Side chains at the interface of a minibinder and a PIN domain protein

The surface covered by this binder belongs to a PIN domain-containing protein and is mostly helical, with hydrophobic side chains lying among polar and charged ones. The binder is a 74-residue miniprotein that lays two helices against it.

Target sequence: MDILLDTHAFLWLTYDAPELSEQAKILFRDVNNNIYFSVVSAWEISVKYQLGKLPLPKLPMDFIEEQRNIYNITTLDLNESSIRYLLTLPNYHKDPFDRMLICQALTHDLTLLTTDSFIRQYPVKTIW

Starting binder sequence: DPEEEEAKKAELMRLDDEFPETMDDLMDLAAQRAAAIAEGGAEGEAEVAELERLITRDIRQIVRLKRESMRVMQ

The two are predicted to dock like this:
């Protein structure tokens, strides 16, 4: 399964947080799954860290790279074709980072690992 | 360097404000484009062409905002 992490799922994985479902933990351990982390989520984390809204044990890009290596997570870059997908996306909520992740998942045919009830309303594959 | 860190924070705050604004503008342009397509005719076609230029500008703006935010954080 090709899985795109939402930002919260990535953070909860890095903290081994109780919010992670048992299924999410199993998906991370399955070597047959390809796990992706978007530069959009790296952007969101870095901004929140710099504004003092998200504590991390080191600089965001160093932290992210370390965690990606631990869990064998592939970086997904943002291209113009993914952004253009916004033109056809229903407008169910306003979060620009979420909408961008949904566009990437649709463009690349990925399953989005998320518990967000608004994201599940979109025509995107989700799992939790 | 405290002065450099304060400048980085200020720049990131500006970029963080600009991203949702650009997204909102893009969505409004998309709605206008859909309406112009439905209207049709030479006037509708001219409007679609202008809207497509503005849409491309906003898409490139989003890529630039991502690139600049990542650069500031390095």
């Amino acid at each position: 399964m090709d899985i795109l992490l939402d930002t919260h799922a990535f953070l909860w994985l890095t903290y081994d947080a109780p919010e992670l479902s048992e299924q999410a933990k199993i998906l991370f351990r399955d070597v047959n799954n390809n796990i992706y982390f978007s530069v959009v989520s790296a952007w969101e984390i870095s901004v929140k860290y710099q504004l003092g809204k998200l504590p991390l044990p080191k600089l965001p890009m160093d932290f992210i790279e370390e965690q990606r290596n631990i869990y064998n997570i592939t970086t997904l870059d943002l291209n113009e074709s993914s952004i253009r997908y916004l033109l056809t996306l229903p407008n169910y909520h306003k979060d620009p980072f979420d909408r961008m992740l949904i566009c990437q998942a649709l463009t690349h045919d990925l399953t989005l690992l998320t518990t967000d009830s608004f994201i599940r309303q979109y025509p995107v594959k989700t799992i939790w | 360097d405290p002065e450099e860190e304060e400048a980085k924070k200020a720049e990131l705050m500006r970029l963080d404000d600009e991203f949702p604004e650009t997204m909102d503008d893009l969505m409004d342009l998309a709605a206008q484009r859909a309406a112009a397509i439905a209207e049709g005719g030479a006037e509708g076609e001219a409007e679609v062409a202008e809207l497509e230029r503005l849409i491309t500008r906003d898409i490139r703006q989003i890529v630039r905002l991502k690139r600049e935010s990542m650069r500031v954080m390095q």

All structures and changes in binding described here come from computation, not from measurement. Each trial makes one or two swaps in the binder and is compared with the best design so far.

The first trial pairs L12A with F19I in helix 1. Binder L12 rests on target Q50, and binder F19 sits among target W43, P96, F97 and M100. The variant is predicted to bind far worse. No reliable bound arrangement emerges. Smaller side chains probably leave hydrophobic surface uncovered, although the two effects cannot be separated.

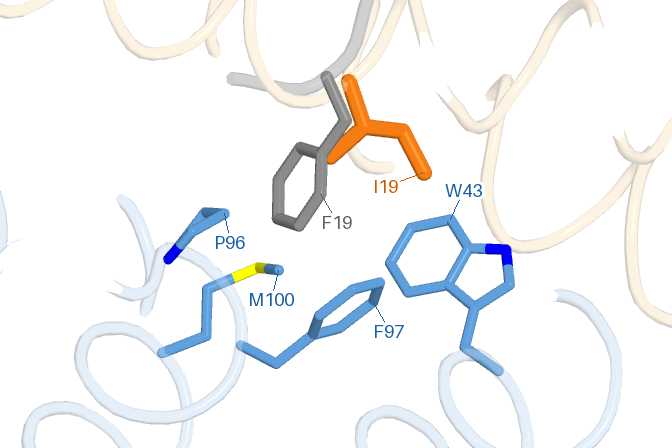
F19I near target W43, P96, F97 and M100, with the old side chain gray, the new one orange and target residues blue. In every panel, a dashed line is a polar contact in that particular model; only those that persist from model to model count as bonds in the text.

Next, A30F replaces a helix 1 alanine that touches target L87. The modelled interaction gets weaker. The ring reaches target L86 as well as L87, but binder L26 loses both, and binder F19 loses target M100. The added bulk seems to displace existing packing.

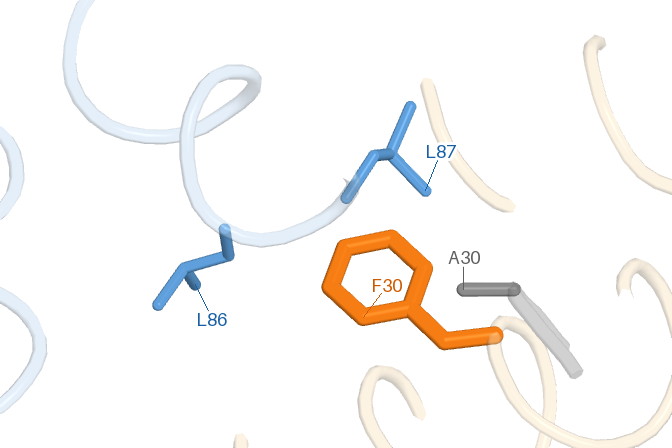
A30F beside target L86 and L87.

In helix 2, V63L lengthens a valine that only grazes target E80 and I83. This is predicted to strengthen binding, and the swap is kept. Leucine lies against target L78, N79, E80 and I83, so its extra carbon probably spans a gap that valine leaves open.

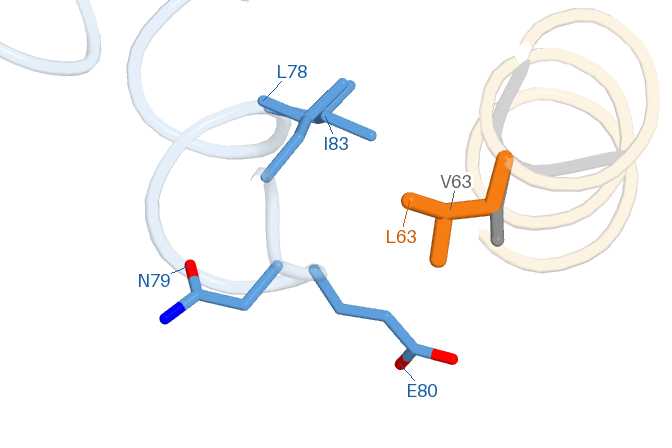
V63L with target L78, N79, E80 and I83.

P20Y and M23Y come together in helix 1. The proline just brushes target P96, while the methionine contacts target L86, P96, R99 and M100. The variant is predicted to bind more tightly, and both swaps carry forward. Binder Y20 covers target P96, and binder Y23 retains target L86 and P96 while hydrogen bonding to R99. These gains apparently outweigh packing lost at binder D16, L26 and L65, but neither tyrosine can be credited alone.

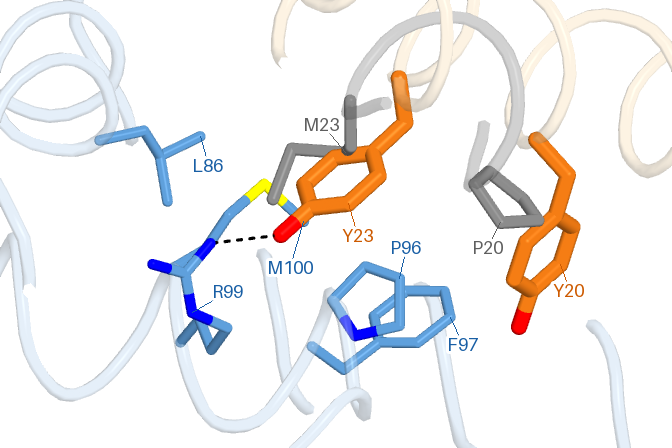
P20Y and M23Y around target L86, P96, R99 and M100.

The following trial combines Y23F, at the tyrosine bonded to target R99, with I59R, at a helix 2 isoleucine lying on target E80, I83 and R84. Predicted binding is greatly diminished. The binder has no dependable placement. Removing the hydroxyl and putting a charge into a packed site are both plausible causes.

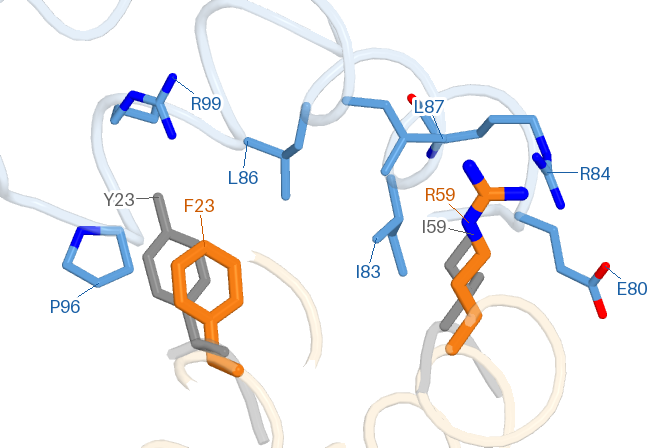
I59R and Y23F, laid onto the earlier design's pose, with target E80, I83, R84 and R99.

I59Y alone changes that same isoleucine, with its contacts to target E80, I83 and R84. The modelled interaction becomes much weaker. Tyrosine keeps those partners and adds target L87, but hydrogen bonds from binder E5 to target Q50 and binder T56 to target R84 disappear. The ring may be too large to let the helices sit as before.

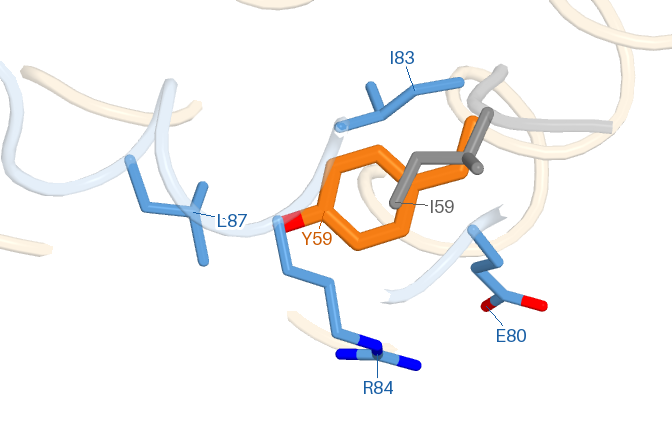
I59Y among target E80, I83, R84 and L87.

Near the end of helix 2, M73L replaces a methionine touching target S46, Q50 and P60. Predicted binding is about the same, and methionine stays. Leucine contacts only target S46, suggesting that methionine's longer reach adds little.

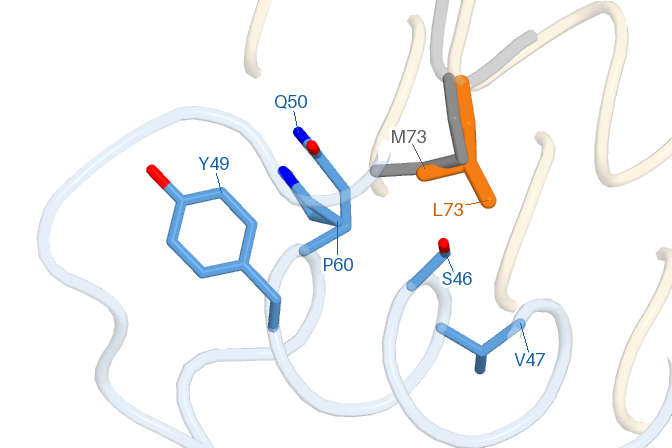
M73L near target S46, Q50 and P60.

E5D and R60K both preserve charge. Binder E5, in helix 1, hydrogen bonds to target Q50, and binder R60, in helix 2, forms a salt bridge with target E80. The modelled interaction hardly changes, and neither swap is kept. Aspartate has no stable partner, and lysine touches target E80 without the bridge. These polar links may be worth little because water competes for them.

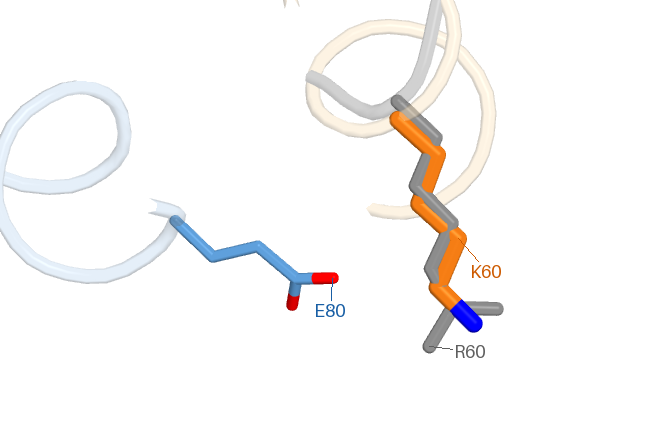
R60K beside target E80.

K66Y replaces a helix 2 lysine that leans on target W43 and forms a salt bridge with target D77. The variant is predicted to bind about equally well, so lysine remains. Tyrosine meets target V39 and W43, perhaps making up in packing what it loses in charge pairing.

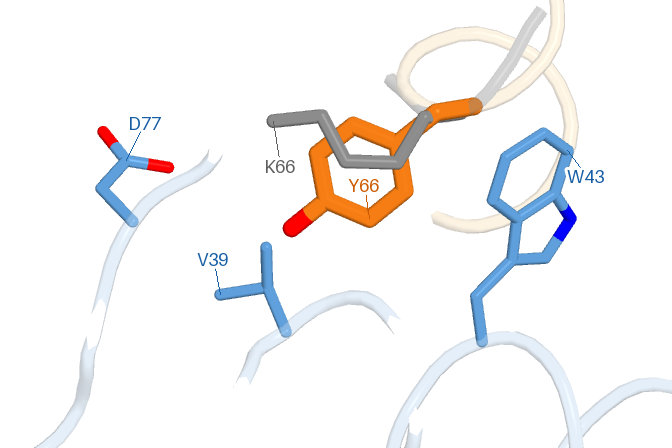
K66Y with target V39, W43 and D77.

M13Q and M73A change two methionines, the first in helix 1 against target L51, the second against target S46, Q50 and P60. Together they are predicted to boost binding, and both join the best design so far. Glutamine only skims target L51, while alanine keeps target S46 and makes a backbone hydrogen bond to Q50, which binder E5 releases. A small residue may let the helix end approach more closely, though neither swap is tested alone.

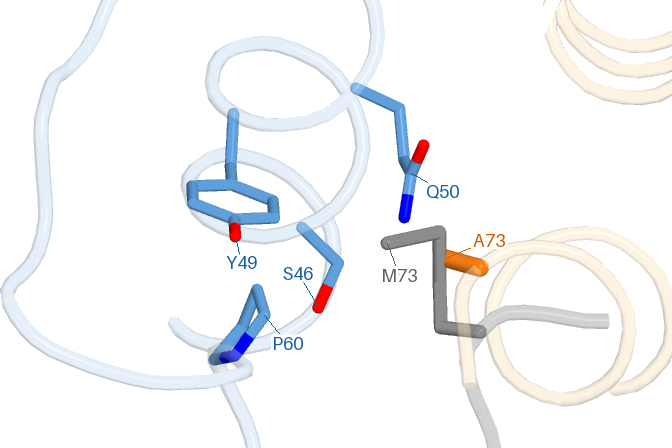
M73A near target S46, Y49, Q50 and P60.

K66I returns to the lysine that contacts target W43 and D77. This variant is predicted to bind more weakly. Isoleucine touches target W43 and M100, but the salt bridge goes, binder F19 loses target F97, and binder I62 loses target W43. Since tyrosine gives up the bridge without a predicted penalty, the likelier problem is a branched side chain disturbing its neighbours.

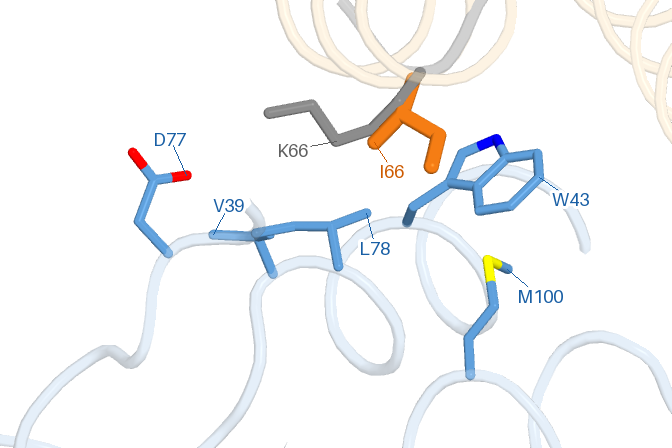
K66I with target W43, D77 and M100.

L26W, at a helix 1 leucine resting on target L87, is tried with K66H, at the lysine paired with target D77. The modelled interaction weakens sharply. Tryptophan spreads over target I83, L86 and L87, and histidine touches target V39 and W43 without a salt bridge. Crowding is possible, but the contacts do not explain so large a loss.

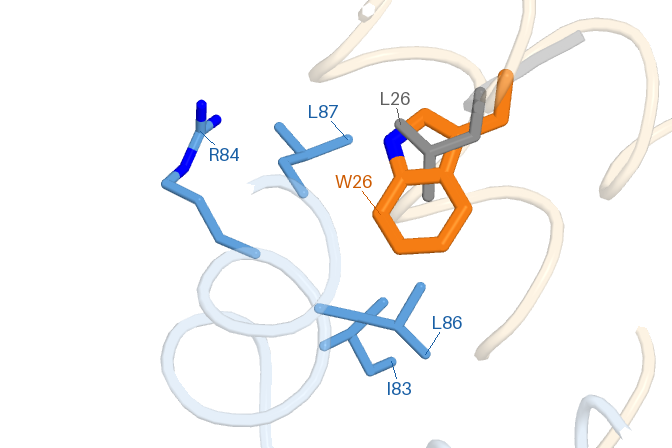
L26W against target I83, R84, L86 and L87.

K66Y now appears with S69T in helix 2. The lysine contacts target W43 and D77, while the serine scarcely reaches W43. Predicted binding holds roughly level, and the pair is not adopted. Both new residues lie on target W43, and tyrosine adds V39, again suggesting an even trade for the salt bridge.

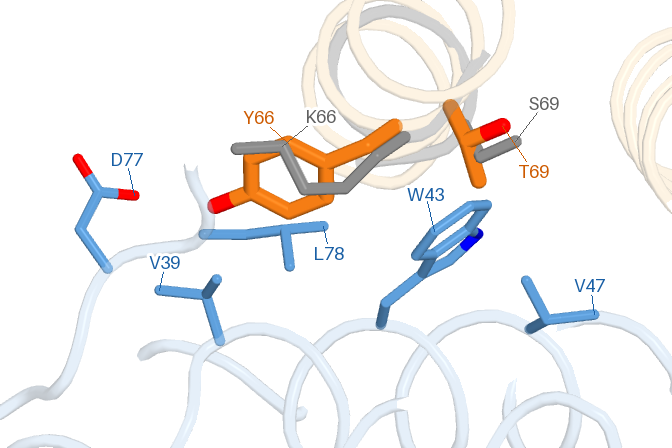
K66Y and S69T around target V39, W43 and D77.

A30R puts arginine in place of the alanine on target L87. The swap is predicted to weaken binding severely. No convincing complex forms in the model. Taken with A30F, this suggests that space is limited, and a positive charge near target L87 and R84 may add to the cost.

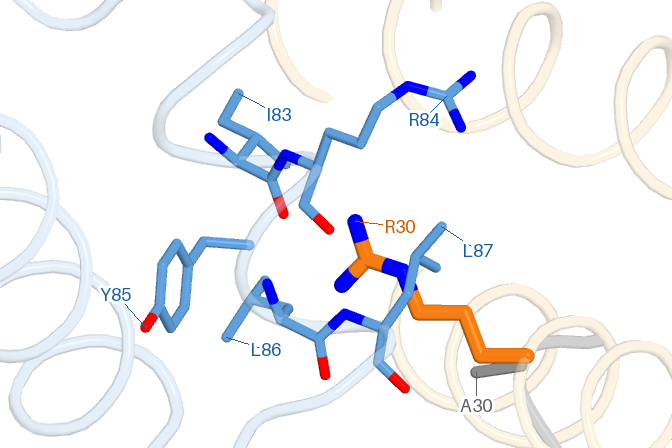
A30R, laid onto the earlier design's pose, near target R84, L86 and L87.

D16L changes a helix 1 aspartate in slight contact with target V47, while K66F changes the lysine at target W43 and D77. The combination is predicted to bind worse. Leucine reaches target V47 and F97, and phenylalanine reaches target V40, W43, L78 and M100. That packing may not repay the loss of the salt bridge, the backbone bond of binder A73, and the contact of binder I62 with target W43.

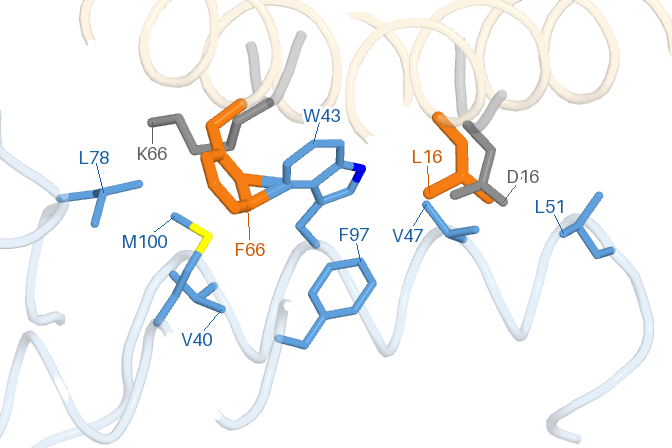
D16L and K66F with target V40, W43, V47, L78, F97 and M100.

Y20D and Y23F alter both tyrosines on target P96, the second of which also contacts target L86 and R99. Modelled binding becomes far weaker. The binder cannot be placed with confidence. Aspartate is probably a poor partner for a proline ring, but Y23F occurs in both this variant and the I59R one, so the missing hydroxyl may matter too.

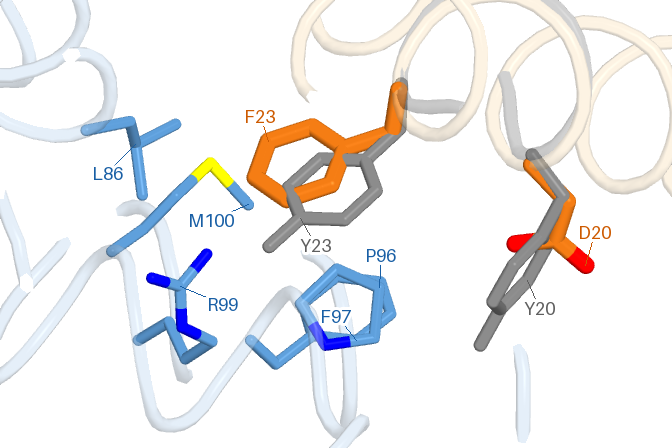
Y20D and Y23F, laid onto the earlier design's pose, with target L86, P96 and R99.

R60H replaces the arginine bridged to target E80. There is no appreciable change in predicted binding, and arginine is retained. Histidine hydrogen bonds to the same glutamate, and as with lysine, another polar residue seems to serve equally well.

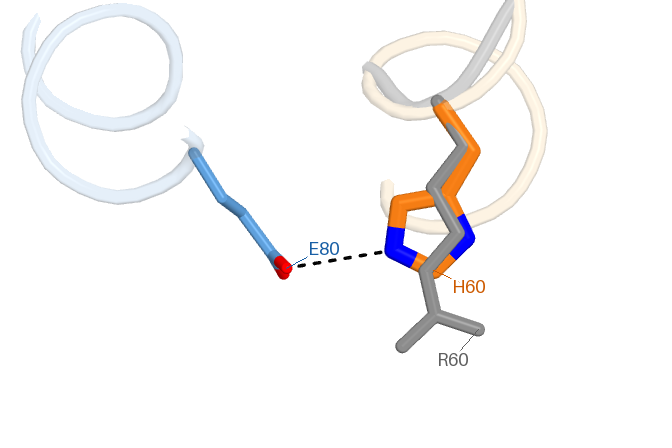
R60H beside target E80.

M70I swaps a helix 2 methionine nestled against target A42, W43 and M61. The modelled interaction is essentially unchanged, so the swap is left out. Isoleucine keeps target W43 and M61, and a new contact from binder Q74 to target M61 may offset the loss of A42.

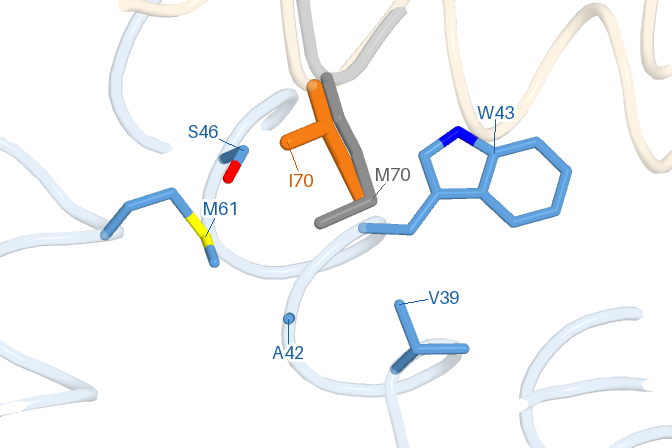
M70I among target A42, W43 and M61.

The best design overall carries M13Q, P20Y, M23Y, V63L and M73A, and is predicted to bind far better than the start.

Final binder sequence: DPEEEEAKKAELQRLDDEFYETYDDLMDLAAQRAAAIAEGGAEGEAEVAELERLITRDIRQILRLKRESMRVAQ

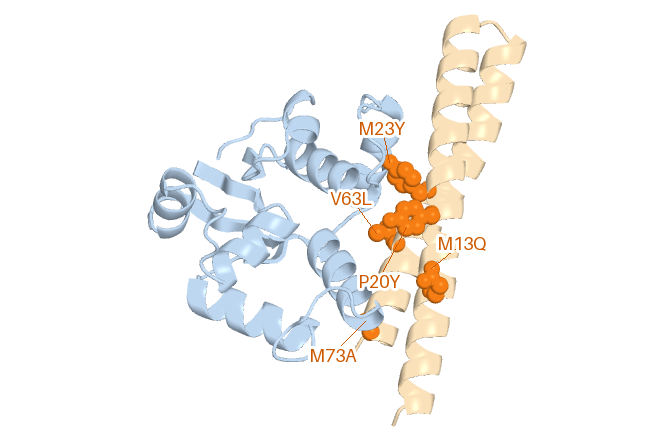
The whole final complex, with the target pale blue, the binder pale orange and side chains that differ from the start as orange spheres.

For this target, the predictions favor aromatic residues on binder helix 1 around target P96: F19 in the hydrophobic patch, Y20 on the proline, and Y23 with a hydroxyl for target R99. On helix 2 they favor medium aliphatic side chains, I59 and L63, against target E80 and I83. Alanine suits binder position 30 and, together with Q13, position 73. Binder position 66, beside target W43, takes lysine or tyrosine, position 60 accepts several polar partners for target E80, and position 70 accepts methionine or isoleucine.

The predictions disfavor large or charged residues at binder position 30, tyrosine at 59 and isoleucine at 66. Paired swaps also caution against shrinking binder L12 and F19, replacing the two tyrosines, or introducing L16, W26 or R59. Added contacts are no guarantee of stronger predicted binding, especially when they come at the expense of those nearby.